Scientist: How does a nanobody grip a site that mixes exposed strand backbone, hydrophobic side chains and acidic groups? Our target is a bacterial N-acetyltransferase of the GNAT superfamily.

The target sequence is: MCQIRKCSAADFERVVTLLRQLWPTKSLDQKRLKTVWDRALTNSSQHLICAIDGGDLVGFASMSIKNNLWAEGFLGHVDELIVTENSRGQGIGTALVEHLVGIAEQAGCVRLELDSAFHREEAHGFYESKGFKQRAYMFTRVL

The starting nanobody is: DVQLQASGGGSVQAGGSLRLSCVASQNIDSFDKMGWYRQVPGSQRERVALIIKNVSILAGSVEGRFTISRDNAKNSIYLQMNNLKPEDSAVYYCRALGKRVYWGQGTQVTVSS

The two are predicted to dock like this:
Amino acid sequence: MCQIRKCSAADFERVVTLLRQLWPTKSLDQKRLKTVWDRALTNSSQHLICAIDGGDLVGFASMSIKNNLWAEGFLGHVDELIVTENSRGQGIGTALVEHLVGIAEQAGCVRLELDSAFHREEAHGFYESKGFKQRAYMFTRVL
Amino acid sequence: DVQLQASGGGSVQAGGSLRLSCVASQNIDSFDKMGWYRQVPGSQRERVALIIKNVSILAGSVEGRFTISRDNAKNSIYLQMNNLKPEDSAVYYCRALGKRVYWGQGTQVTVSS
């Protein structure tokens, strides 16, 4: 039985392993990442969610809640969602999304949003099957 | 139509355990998700636990104390409630999402100090 729960400080190393799967070409600075992780664990507007199966961390999701003028309310931004490859197709991704929906609803969010890179076509299909719709381009600028 | 029969409520002292059962009138694999909700007088129903296939989600207030499980052969889901606290006292409802939302009847859980 896989269980979705709030991540704790002890989950960091195993979540890093999943994040390397999500970002295979990104050079991760684990000390900086730990600093970000620790901030997120104590920030009431950030939510870190872990999926555990037989003691193994098999999935991770995160969300930030922000006050937004266009939404005329709070919105949840799903920042990461990853299920380890060997555990896909078992409802874990759906359960992670549903858990974030529950948190967002309880916080009074009027919508969820996320960004997904153009090449992630399988992820696009998954999100669309969960009621997300493609809406806008994301533009970035390095500072 | 779909029937959900909840049972297993009762009175226990704080620290005790109870196990709730919900039997569906059809194969529970046909539901997108099932779960347990609870309600105290004057409040909205709150989600306690969900199960989607073999993945479970627990509310933060019961995480580590409650477990949700399923038995497809018995068309049932269960809520094992351990280390019960007075604030867990509520009417507990089984819920399933299929073609529409189905609710079971409530079962009362009372935890005394």

Colleague: It must satisfy the polar groups while covering the hydrophobic ones. With each chain numbered sequentially, the binder's CDR2 loop pairs with the backbone of target C2 and I4 and lies against the helix bearing A95, E98 and H99. Binder K33 and R47 also engage that glutamate. All structures and shifts in binding here are computed predictions, unconfirmed by measurement.

Scientist: What happens with I52W and I57L, both in CDR2?

Colleague: The pair is computed to be unfavorable, so the starting design remains the incumbent. Binder I52 rests against target T94, A95 and E98, and binder I57 against target I4, A95 and H99. The candidate cannot be placed reliably. Tryptophan may crowd the helix, but the two effects are not separated.

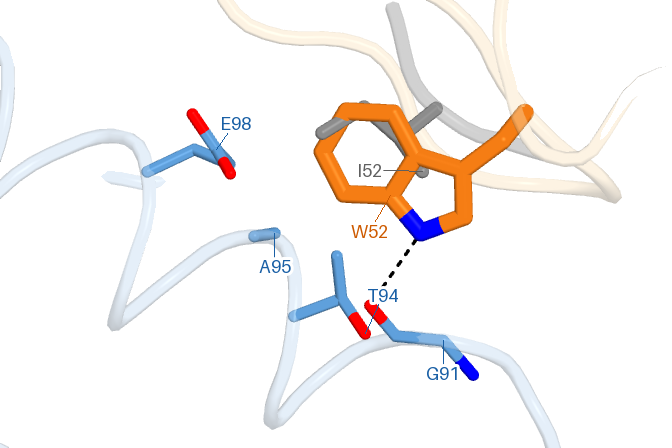
I52W near target G91, T94, A95 and E98, with the old side chain gray, the new orange and target residues blue. The close-ups each come from a single predicted structure, whose polar contacts are dashed; the text goes by what most predictions agree on, which may be fewer bonds.

Scientist: And N54R, in the same loop?

Colleague: It is expected to enhance affinity and is carried forward. Arginine keeps asparagine's backbone hydrogen bond to target C2, adding a salt bridge to target D53 and a hydrogen bond to Q90. Its length and positive charge plausibly recruit partners that asparagine misses.

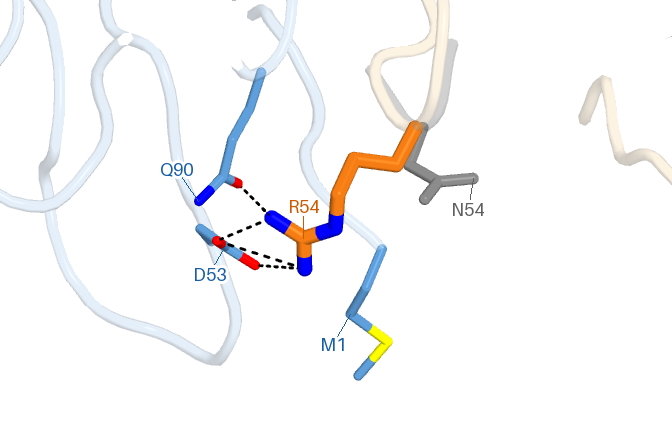
N54R with target M1, D53 and Q90.

Scientist: What about L50F, also in CDR2?

Colleague: That is computed to be strongly unfavorable and is dropped. Leucine lies against target E98, whereas phenylalanine yields no dependable binding arrangement. The rigid ring may lack room among these neighbors.

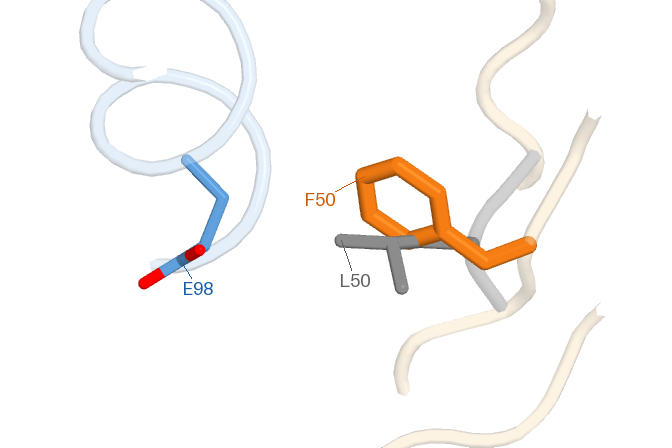
L50F beside target E98.

Scientist: How does S56H fare, further along the loop?

Colleague: It is expected to reduce affinity, so serine stays. Serine's backbone hydrogen-bonds to target C2 and I4. Histidine gains contact with target M1 but loses the I4 bond, suggesting that the added packing does not repay the poorer strand pairing.

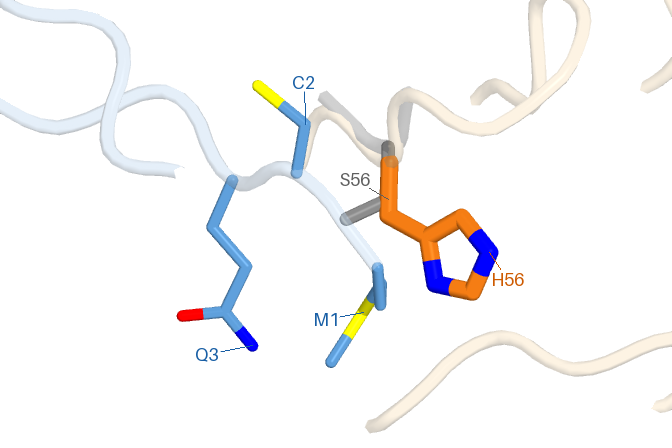
S56H with target M1, C2 and Q3.

Scientist: Suppose K33R, in CDR1, accompanies R54Y?

Colleague: Predicted affinity is about the same, and the incumbent stands. Binder R33 retains the salt bridge to target E98 and adds packing there. Tyrosine keeps the backbone bond to target C2 but trades the D53 and Q90 interactions for contact with M1. Gains and losses may cancel.

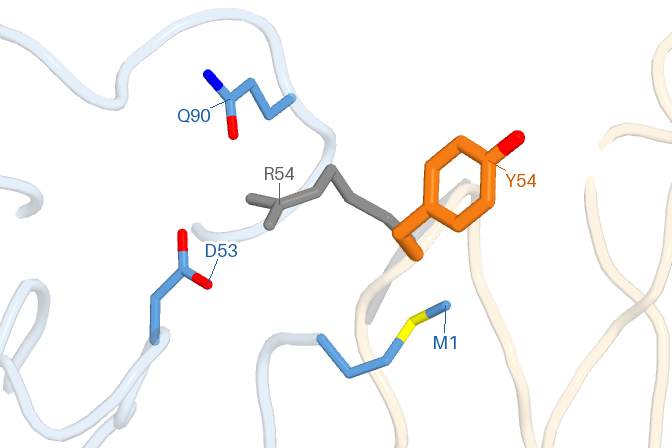
R54Y near target M1, D53 and Q90.

Scientist: What does V55L do in CDR2?

Colleague: It is expected to reduce affinity sharply, so valine remains. Valine nestles among target C2, I4, I92 and A95, between strand and helix. With leucine the placement becomes uncertain, and I infer that this hollow has little room for another carbon.

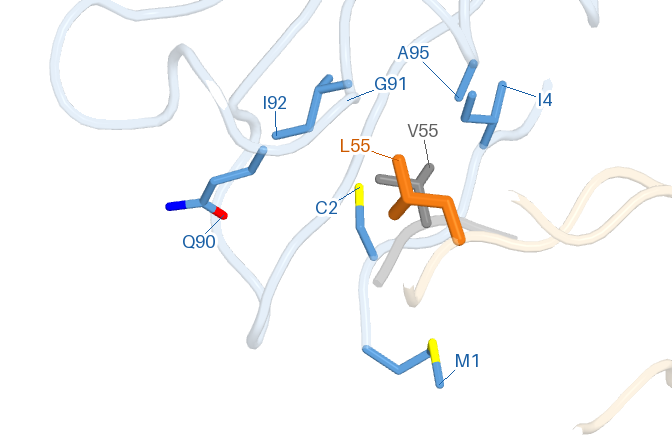
V55L among target M1, C2, I4, Q90, G91, I92 and A95.

Scientist: And R54T together with I57N?

Colleague: This candidate is computed to be highly unfavorable and is set aside. No trustworthy complex emerges. Threonine lacks the charge that paired with target D53, while asparagine puts a polar amide where isoleucine met target I4, A95 and H99. Either could be costly.

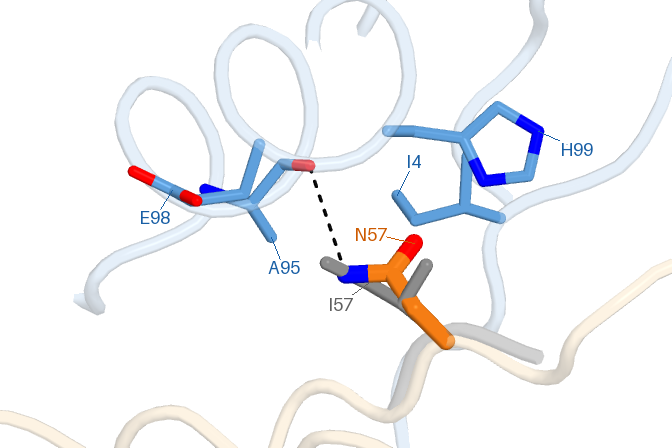
I57N with target I4, A95, E98 and H99.

Scientist: What of L50I with V55T?

Colleague: Together they are expected to reduce affinity greatly, and neither is kept. Their new contacts cannot be assigned. Isoleucine moves the branch point of the side chain beside target E98, and threonine brings a hydroxyl to valine's hydrophobic seat near target I4 and I92. Matching size alone seems insufficient.

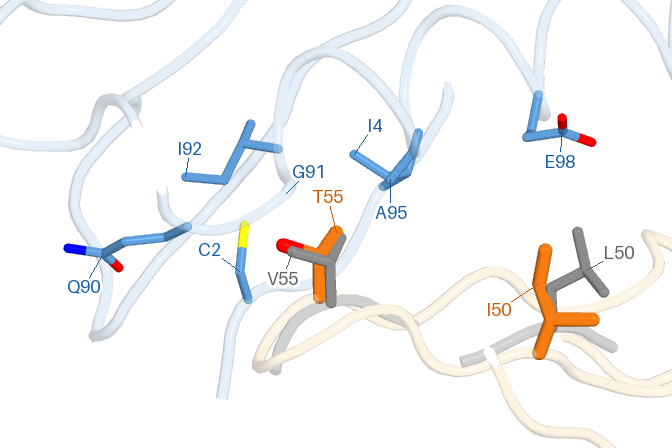
V55T and L50I with target C2, I4, Q90, G91, I92, A95 and E98.

Scientist: How about L50W and L58I, both in CDR2?

Colleague: The combination is computed to be very unfavorable, leaving the incumbent in place. Binder L50 meets target E98, while binder L58 only grazes target H99. The bulky indole is a plausible culprit, but with paired changes and no reliable structure, that is conjecture.

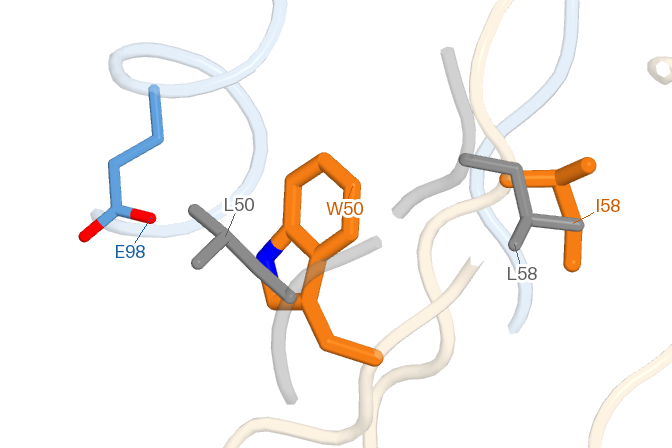
L58I and L50W with target E98.

Scientist: What follows from K33S with R54N?

Colleague: They are expected to reduce affinity substantially and are discarded. They remove the charges that bridged to target E98 and D53, and the binder's position is unresolved. Since the starting design forms a modelled interface with N54, losing binder K33 probably matters.

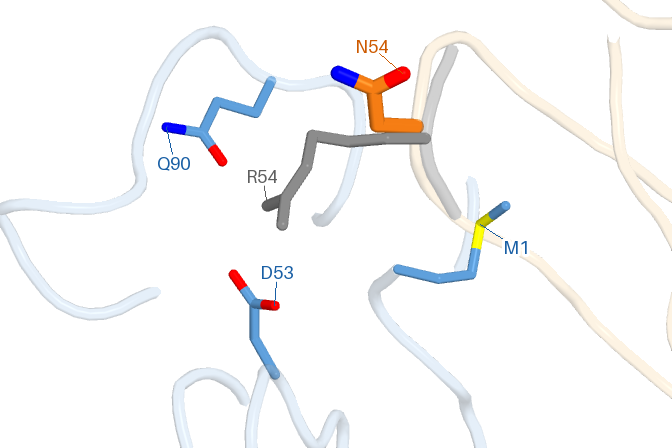
R54N near target M1, D53 and Q90.

Scientist: And I57L combined with L58V?

Colleague: This pair is computed to be favorable and becomes the incumbent. Binder L57 still meets target I4, A95 and H99, and binder V58 still just brushes that histidine. Elsewhere, binder K33 gains packing against target E98, and binder V55 against target G91. The loop may settle more snugly, though neither change can be credited alone.

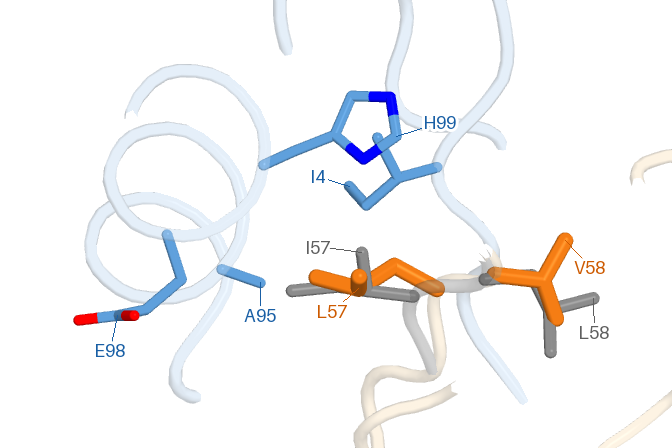
I57L and L58V with target I4, A95, E98 and H99.

Scientist: What does L50F do on this background?

Colleague: Again it is expected to reduce affinity severely, so leucine stays. Its contact with target E98 gives way to an uncertain complex. If crowding is the cause, the changes at binder positions 57 and 58 have not relieved it.

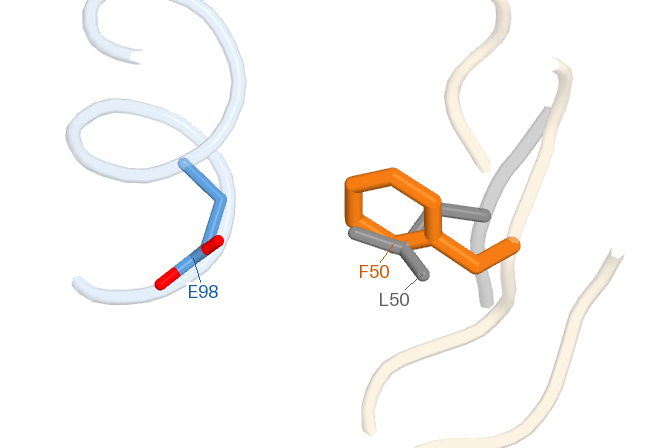
L50F next to target E98.

Scientist: And S56D?

Colleague: Aspartate is computed to be strongly unfavorable and is not adopted. Serine pairs with the backbone of target C2 and I4, but the candidate has no credible fit. The cost of stripping water from a carboxylate beside the strand is one possible reason.

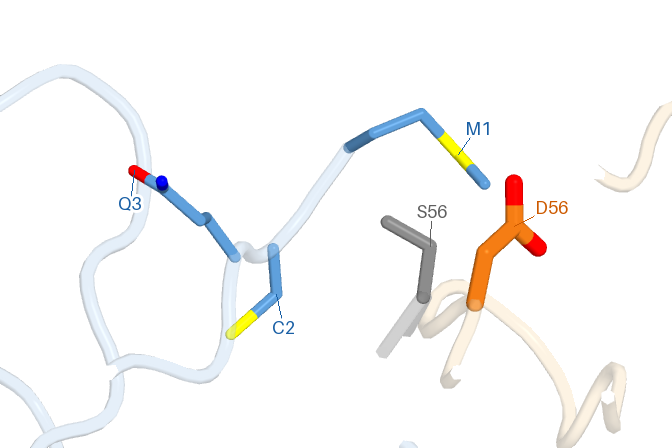
S56D with target M1, C2 and Q3.

Scientist: What about L57A?

Colleague: Alanine is expected to enhance affinity and joins the incumbent. It keeps contact with target I4 and H99 but gives up A95. Binder K33, K53 and V55 also lose packing against target E98, Q90 and G91, respectively. These losses do not explain the gain, although a smaller side chain might ease strain.

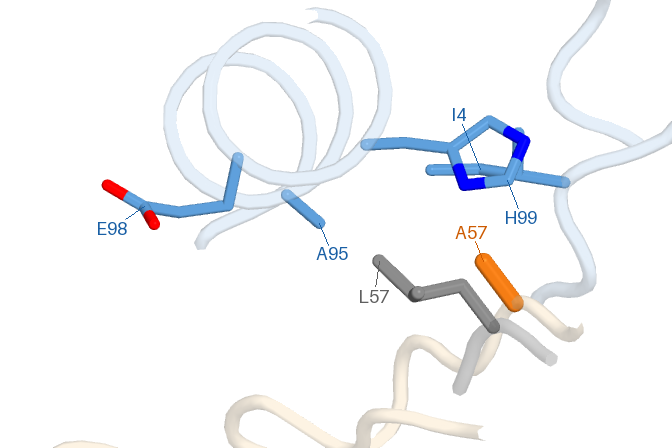
L57A with target I4, A95, E98 and H99.

Scientist: How do K33R and V55H fare together?

Colleague: They are computed to be markedly unfavorable, and the incumbent holds. The complex cannot be modelled with confidence. Arginine preserved lysine's salt bridge to target E98 in an earlier candidate, so suspicion falls on histidine, a larger, polar ring in valine's hollow by target I4 and I92.

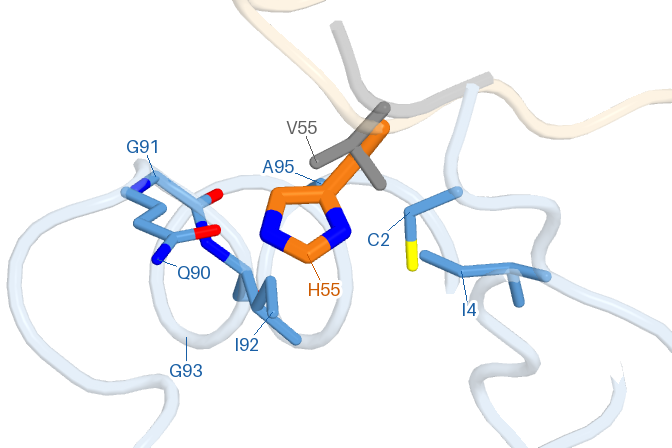
V55H, laid onto the earlier design's pose, with target C2, I4, Q90, G91, I92, G93 and A95.

Scientist: And L50F paired with S56W?

Colleague: This candidate is expected to enhance affinity greatly, and both changes are kept. Where leucine met target E98, phenylalanine spans A95, E98 and H99. Tryptophan preserves serine's backbone bonds to target C2 and I4 while covering M1 and Q3.

Phenylalanine fared poorly with isoleucine or leucine at binder position 57, so alanine may have freed space for it near target A95. Tryptophan arrives at the same time, however, and their contributions cannot be separated.

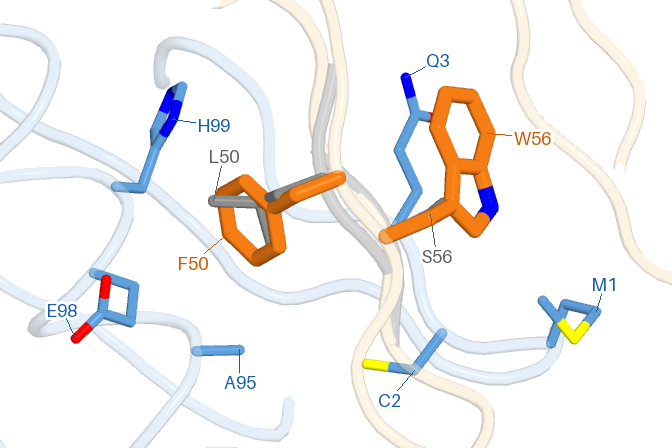
S56W and L50F with target M1, C2, Q3, A95, E98 and H99.

Scientist: What happens with I52N and V55W?

Colleague: The pair is computed to be heavily unfavorable and is rejected. No convincing placement results. Asparagine replaces a hydrophobic contact with target T94, A95 and E98, while tryptophan probably overfills valine's space between strand and helix.

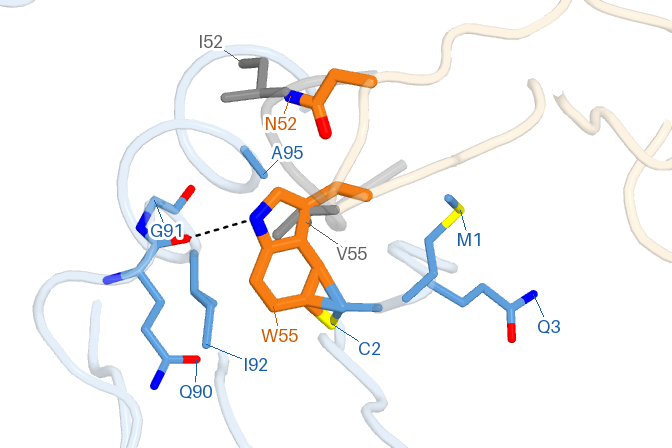
V55W and I52N with target M1, C2, Q3, Q90, G91, I92 and A95.

Scientist: Which design comes out best overall?

Colleague: The one carrying L50F, N54R, S56W, I57A and L58V, which together are expected to enhance affinity greatly over the start. Its interface is predicted with confidence.

Its sequence is: DVQLQASGGGSVQAGGSLRLSCVASQNIDSFDKMGWYRQVPGSQRERVAFIIKRVWAVAGSVEGRFTISRDNAKNSIYLQMNNLKPEDSAVYYCRALGKRVYWGQGTQVTVSS

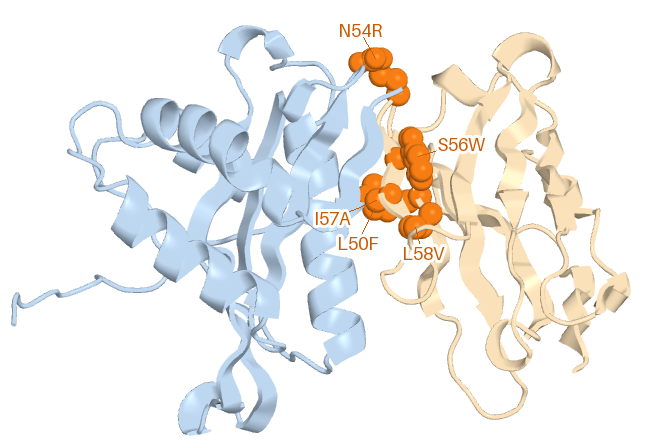
The final complex, with the target pale blue, the binder pale orange and side chains that differ from the start as orange spheres.

Scientist: So what does this target want from a binder?

Colleague: The predictions favor a CDR2 whose backbone, at positions 54 and 56, pairs with target C2 and I4. Between those positions, small hydrophobic V55 fills the hollow; every candidate replacing it fares far worse, though only leucine is tested alone. Binder I51 and W56 cover target M1, and binder I52 rests on the helix. Aromatic F50 and W56 are favored together, in the company of small A57.

Around that core, the predictions favor positive side chains facing acids: binder K33 and framework R47 at target E98, and binder R54 at target D53, although tyrosine at 54 is tolerated alongside K33R. Framework E63 adds contact with target R5 and the backbone of K6.

They argue against bulk or polarity at binder position 55, aspartate or lost strand pairing at 56, removing the charge at 33, and a ring at 50 while 57 remains large and 56 is serine.